Designing a minibinder against UPF0122 protein HLPCO_000091

The target is UPF0122 protein HLPCO_000091, from the Terrabacteria group.

Target sequence: MPDLLEKTLEINLLIDFYGNLLTNKQVNYVEQYYFDNLSLSEIAESFNVSRNAIYDNVTRTVKQLYKYENKLSLVKKYKIRTRIINQLREQYKYQKEIDDLLLELERIDLK

Starting binder: SSISIAQYKLEKAKKKDNSRTERVIKILRQILSIIRSNLDSNGTIDGEDPLEEIIEILEELLDEQ

The predicted pose of the binder on its target:
Amino acid sequence: MPDLLEKTLEINLLIDFYGNLLTNKQVNYVEQYYFDNLSLSEIAESFNVSRNAIYDNVTRTVKQLYKYENKLSLVKKYKIRTRIINQLREQYKYQKEIDDLLLELERIDLK
Amino acid sequence: SSISIAQYKLEKAKKKDNSRTERVIKILRQILSIIRSNLDSNGTIDGEDPLEEIIEILEELLDEQ
Repeated sequence: MPDLLEKTLEINLLIDFYGNLLTNKQVNYVEQYYFDNLSLSEIAESFNVSRNAIYDNVTRTVKQLYKYENKLSLVKKYKIRTRIINQLREQYKYQKEIDDLLLELERIDLK
Repeated sequence: SSISIAQYKLEKAKKKDNSRTERVIKILRQILSIIRSNLDSNGTIDGEDPLEEIIEILEELLDEQ
């Protein structure tokens, strides 16, 4: 069974890359459940809907996020780039010319 | 919300990621070039094979699109 922290980090990445394909309600419910650590009952009470409605929405939203990732692999590619940057920093520590290029790599994901 | 709007956003995200990946490969090849230019007469530098393997993985991901 995956660690809840690991699941939360993965879902946050999926929302970073695919969240604009979701409704604001979908993003809001998933963030409150996984990132804010609110129970389904707390979210349901806040929005005046049933607990089952929240559970259904969150479950479908997560499945939809993984469907997008199966097609585009944007999170997978981001993880590969991050691993490469970390590996190069460790292996070529204190080499100024390489450090400057590694900073350029990091900036690619910022904008 | 139209299916065509969602498909347009998905295609735009794919193109942005392809462009991003191409820039990553370019920078990694620059790093490899620096590593190779520092190679002295004693032989190959350690770690060169992992960097080339990483570049191949990124290029393969581009081709799957």

All structures and binding effects described here are predicted by computation, not measured.

Mutant 1. What do L10K, I27P, I31F and I57L do to the starting binder, our first reference? L10 rests on target L21, Y68 and L72, I27 and I31 meet the target helix around L101, and I57 grazes target I80. Result: Predicted binding weakens greatly, and no reliable pose emerges. Proline may disrupt the binder's first helix, though any of the substitutions could contribute.

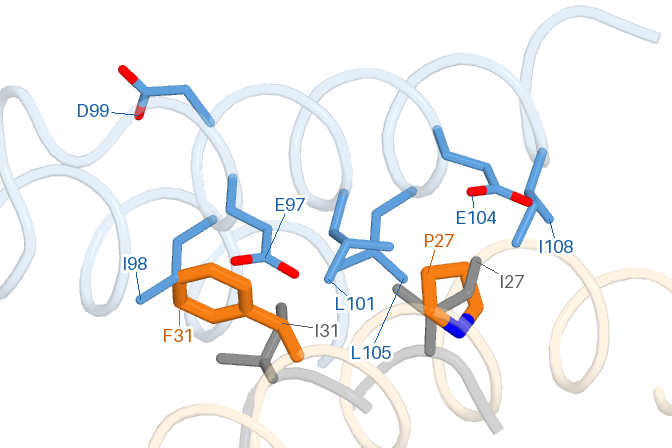
I31F and I27P overlaid on the reference pose near target L101 and L105, with old side chains gray, new ones orange and target residues blue. In every panel, a dashed line is a polar contact in that particular model; the description keeps to bonds found in a majority of the models.

Mutant 2. How do K9Q, R20E, V24I and I27L fare? K9 hydrogen-bonds to the backbone of target N20, R20 and V24 touch target R81 and I108, and I27 meets target L101, E104 and L105. Result: The set is predicted to weaken binding. E20 forms a salt bridge with target K111 and I24 keeps its partners, but Q9 loses the hydrogen bond and L27 loses target L101, perhaps at greater cost.

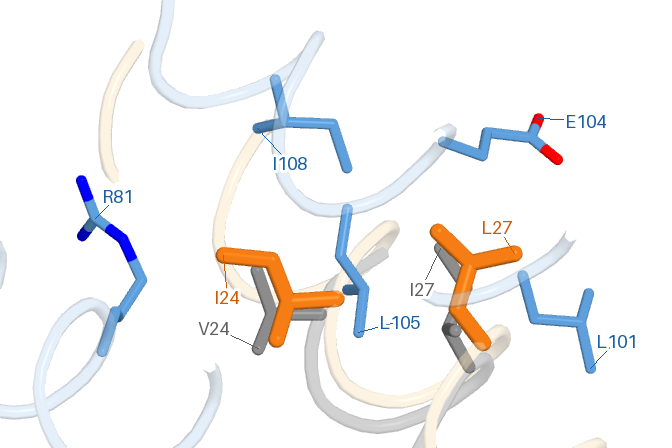
I27L and V24I beside target R81, L101 and L105.

Mutant 3. What if R20E and I27L come with S41K and D46V? R20 lies near the like-charged target R81, I27 covers target L101, S41 has no steady partner, and D46 skims target Q91. Result: Binding is predicted to weaken sharply. Without a dependable pose, the cause cannot be traced.

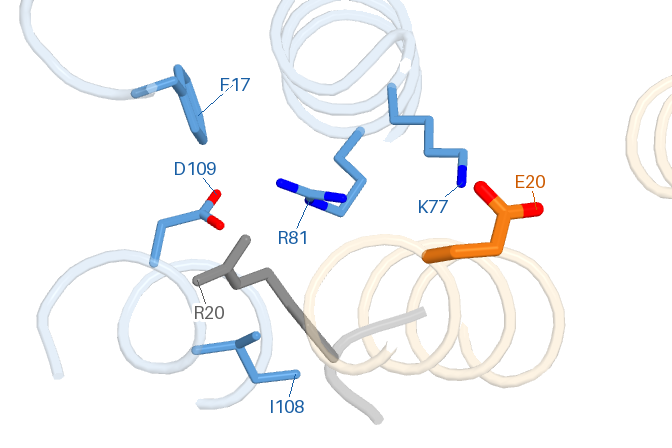
R20E overlaid on the reference pose near target R81 and I108.

Mutant 4. What follows from V24Y, where valine sits against target R81, L105 and I108? Result: Predicted binding barely changes, so the reference stays. Tyrosine also reaches target I85 and hydrogen-bonds to target D109, suggesting spare room but little reward for filling it.

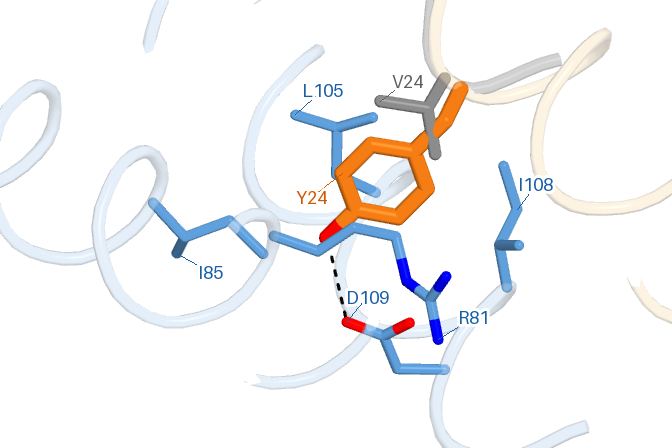
V24Y among target R81, I85, L105, I108 and D109.

Mutant 5. Does I34L matter, given that isoleucine touches target E97 and I98? Result: It leaves predicted binding about level and is not kept. Leucine meets the same partners, so either shape seems to serve.

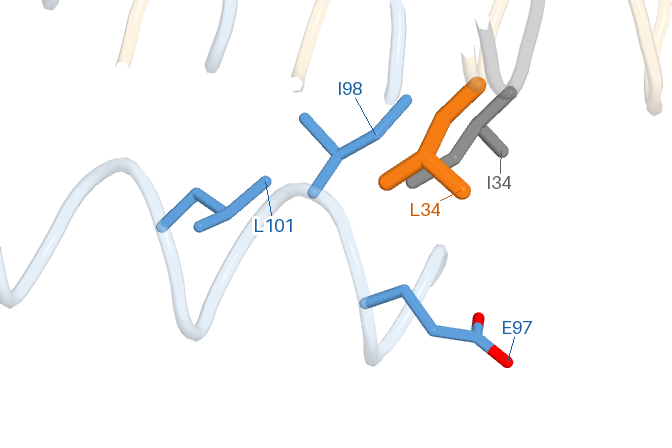
I34L beside target E97 and I98.

Mutant 6. What happens with I54T, where isoleucine in the binder's second helix leans on target I84? Result: It is predicted to strengthen binding, and this mutant becomes the reference. Threonine still touches target I84, which now meets binder L51 instead of L28, while binder D17 loses its salt bridge to target R81. The smaller side chain may let the helices settle differently, but the contacts give no clear explanation.

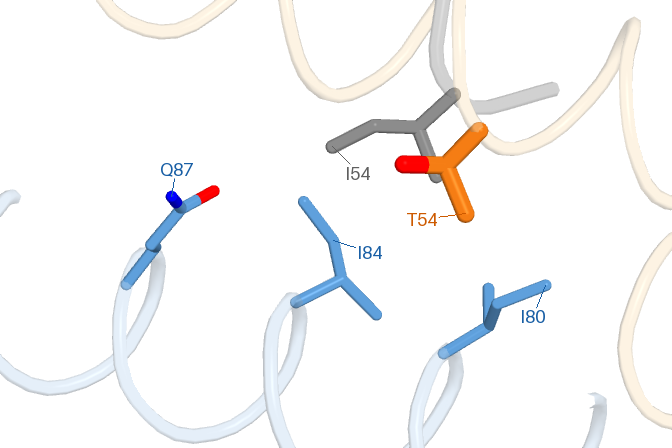
I54T near target I80, I84 and Q87.

Mutant 7. What does L10R do where leucine lies against target Y68 and L72? Result: Arginine is predicted to weaken binding. It touches target L21 and Y68 but loses L72, and its charge probably suits this hydrophobic patch poorly.

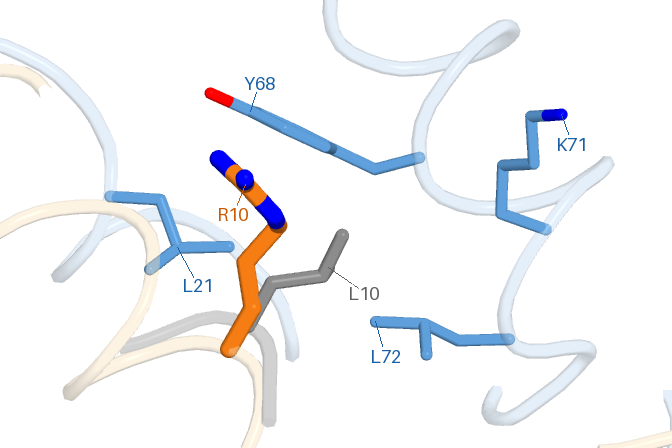
L10R near target L21, Y68 and L72.

Mutant 8. How do D17G, R20L, I34N and I35V combine? D17 forms a salt bridge with target K77, R20 touches target I108, I34 meets target E97 and I98, and I35 contacts target Y92. Result: Predicted binding weakens. The salt bridge disappears, N34 hardly reaches the target, and binder I31 and L51 lose packing. These losses plausibly outweigh a new hydrogen bond from binder T21 to target K77.

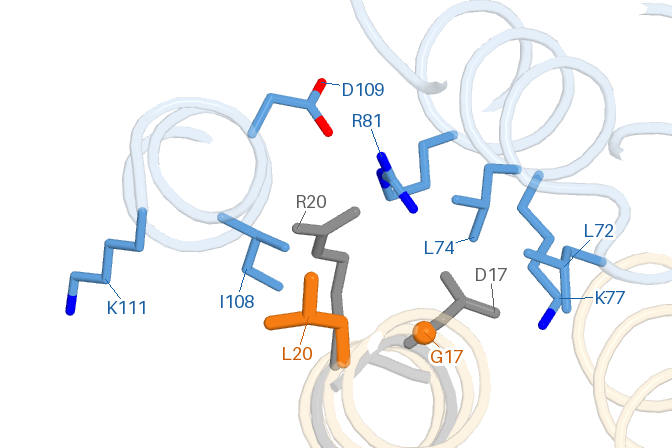
R20L and D17G near target L74, K77 and I108.

Mutant 9. What comes of L61Y, where leucine rests on target K77? Result: No real change in binding is predicted, and the reference stands. The ring adds contact with target S73, apparently of little value.

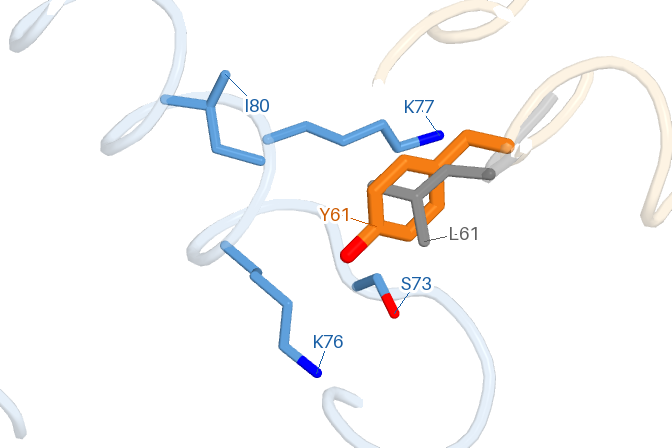
L61Y beside target S73 and K77.

Mutant 10. What about D46V alone, at a loop position with no steady target partner? Result: Predicted binding holds level, so D46 stays. Valine touches target Q91 and its backbone hydrogen-bonds to target Y92, yet these additions bring no evident gain.

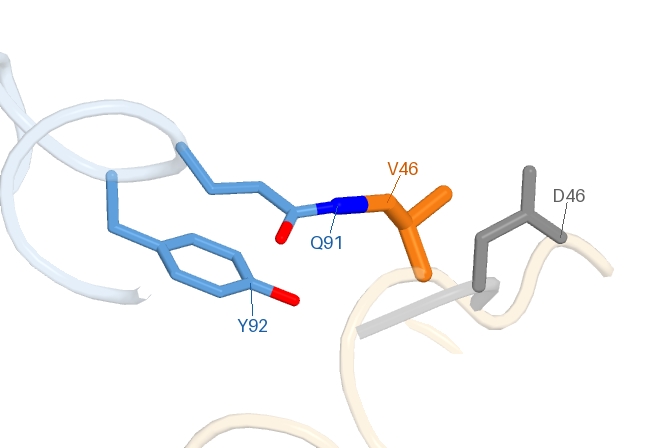
D46V near target Q91 and Y92.

Mutant 11. What is the effect of R23Y, I27Y, L28F and L58N? R23 touches target I108, I27 meets target L101, E104 and L105, L28 grazes target I84 and L105, and L58 lies on target K77 and I80. Result: Together they are predicted to weaken binding greatly. Y27 and F28 reach more target residues, while N58 nearly loses contact. Crowding by the rings or lost packing at position 58 could be responsible.

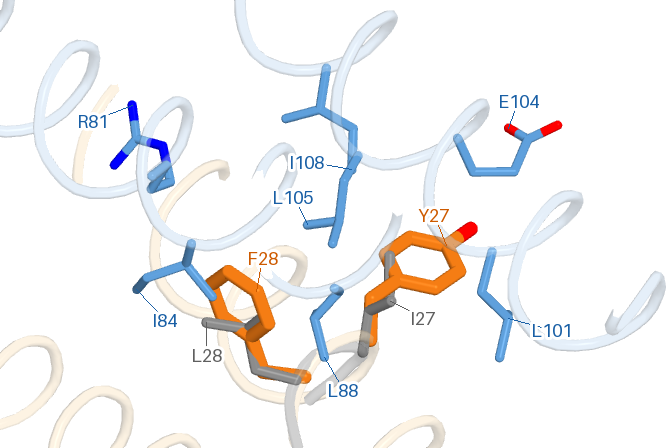
I27Y and L28F near target I84, L88, L101 and L105.

Mutant 12. Where do L10P, L28M, D46E and E48R lead? L10 contacts target Y68 and L72, L28 skims target I84 and L105, and D46 and E48 lack steady partners. Result: Weaker binding is predicted. M28 meets target R81 and L105, but P10 only brushes its patch and binder I31 loses target I98. Proline, which also strains helices, is a likely contributor.

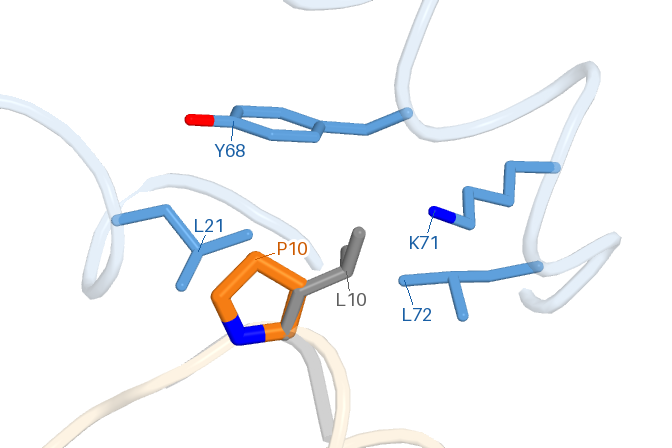
L10P near target L21, Y68 and L72.

Mutant 13. How does the binder respond to A13F, D17A, I35L and I57A? A13 and I57 graze target L72 and I80 respectively, D17 pairs with target K77, and I35 touches target Y92. Result: Predicted binding weakens substantially. F13 contacts target Y18, L21, L72 and L74, but the salt bridge vanishes and the pose shifts, with binder L10, I31 and L51 each losing a partner. The new contacts may come at the expense of the overall fit.

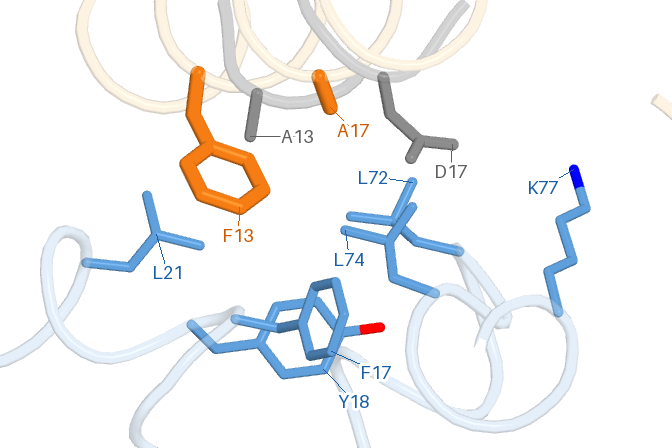
A13F and D17A near target Y18, L72, L74 and K77.

Mutant 14. What does I35V do on its own, where isoleucine meets target Y92? Result: This small change is predicted to weaken binding. Valine keeps the same partner, so the contacts do not explain the loss, although the shorter side chain may fit less snugly.

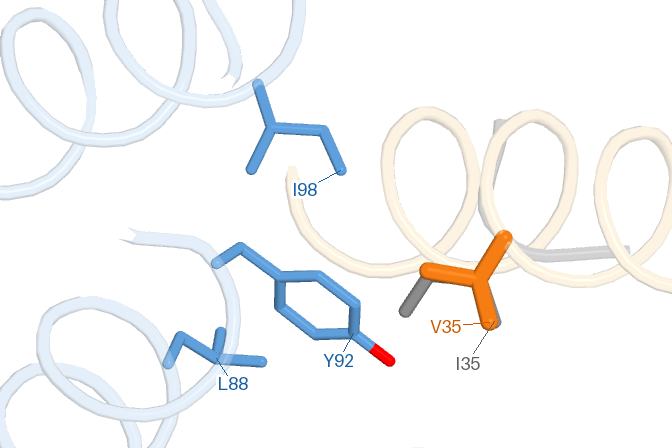
I35V near target L88, Y92 and I98.

Mutant 15. Does P50E make a difference, where proline brushes target I84 and Q87? Result: Binding is predicted to stay much the same, and the substitution is dropped. Glutamate hydrogen-bonds to target Q87, perhaps merely replacing bonds to water.

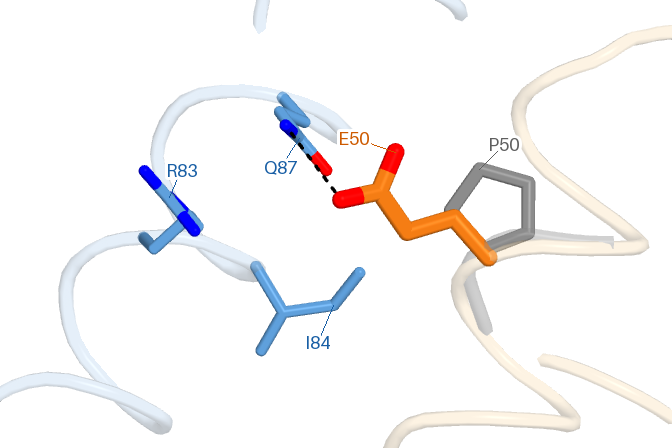
P50E near target I84 and Q87.

Mutant 16. What do L10F, A13L, R20E and I45E do together? L10 touches target Y68 and L72, A13 grazes target L72, R20 sits near target R81 and I108, and I45 skims target Y92. Result: They are predicted to strengthen binding, and all four enter the reference. F10 spans target L21, Y68, K71 and L72, while L13 covers target Y18, L72 and L74. E20 touches target I108 and L110 without the like-charge pairing, and E45 has no steady partner. Fuller hydrophobic coverage is a plausible reason, but no substitution is isolated, and R20E also appears in mutants predicted to bind more weakly.

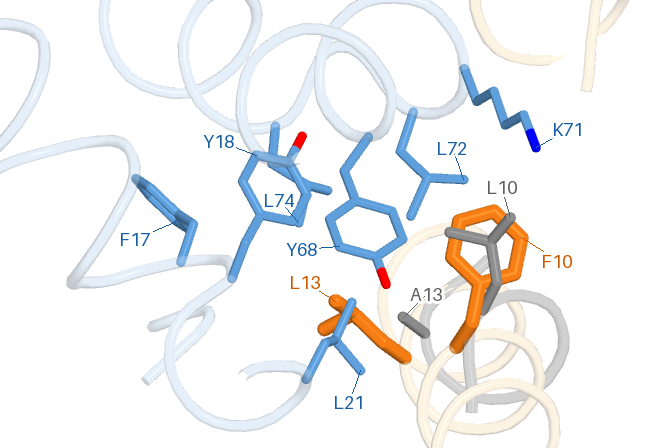
L10F and A13L among target Y18, L21, Y68, K71, L72 and L74.

Mutant 17. What happens with S37E, where serine has no steady target contact? Result: Predicted binding is essentially unchanged, and S37 stays. Glutamate finds no partner either, which probably explains the indifference.

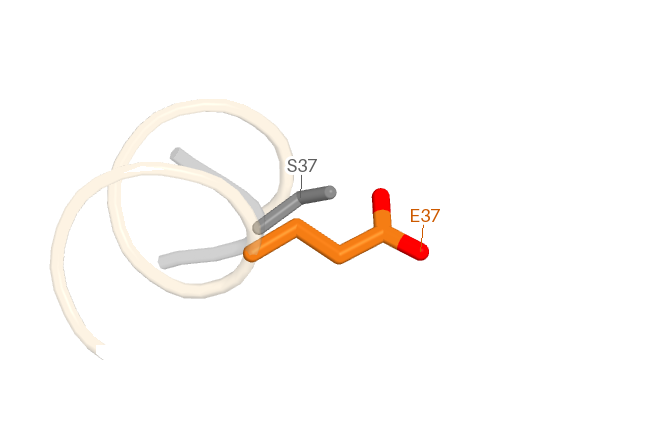
S37E, with no target residue close enough to draw.

Mutant 18. How do F10K, E20Q, I27L and I34V perform? F10 covers the patch around target Y68, E20 touches target I108 and L110, I27 meets target L101, E104 and L105, and I34 contacts target E97 and I98. Result: The combination is predicted to weaken binding. K10 packs only against target L72 and brings positive charge near target K71, a likely penalty. Q20 also loses target L110, L27 loses target L101, and binder R23 loses a salt bridge to target E104.

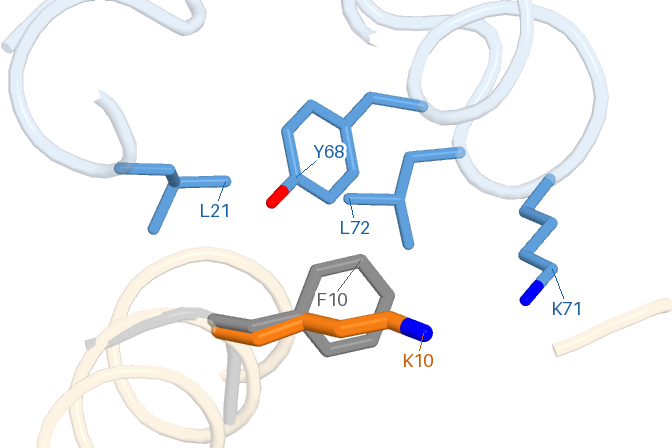
F10K near target L21, Y68, K71 and L72.

The best design is mutant 16, carrying I54T, L10F, A13L, R20E and I45E. It is predicted to bind far more strongly than the starting binder, with a confidently modelled interface.

Final binder: SSISIAQYKFEKLKKKDNSETERVIKILRQILSIIRSNLDSNGTEDGEDPLEETIEILEELLDEQ

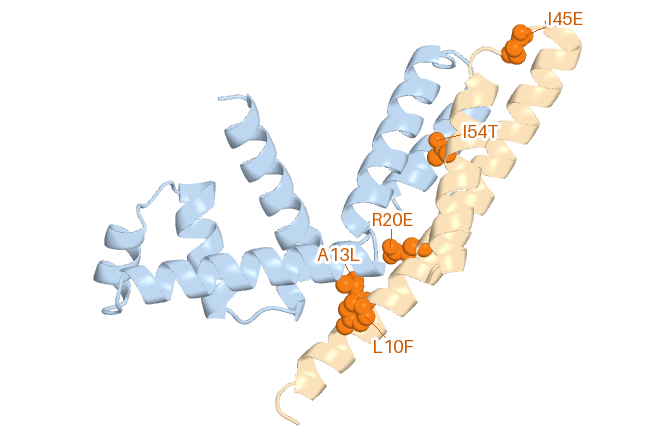
The final complex, with the target pale blue, the binder pale orange and side chains that differ from the start as orange spheres.

What does this target want? The predictions favor hydrophobic coverage of two regions by the binder's first helix. Binder F10 and L13 cover the patch formed by target Y18, L21, Y68, L72 and L74. Binder V24, I27, I31, I34 and I35 supply aliphatic side chains along the surface running from target I108 through L105, L101 and I98 to Y92. Positions 24 and 34 tolerate tyrosine and leucine respectively, while position 35 favors isoleucine over valine.

The preferred model also keeps salt bridges from binder D17 to target K77 and from binder R23 to target E104, though neither is tested alone. On the second helix, the predictions favor threonine over isoleucine at position 54, beside target I80 and I84, with binder L51, L58 and L61 adding hydrophobic packing.

The predictions argue against positive charge at binder position 10 and, less conclusively, against proline within the first helix, replacing I27, removing D17, or placing rings at both 27 and 28. Extra contacts at positions 46, 50 and 61 bring no predicted gain, so touching more of the target is not enough.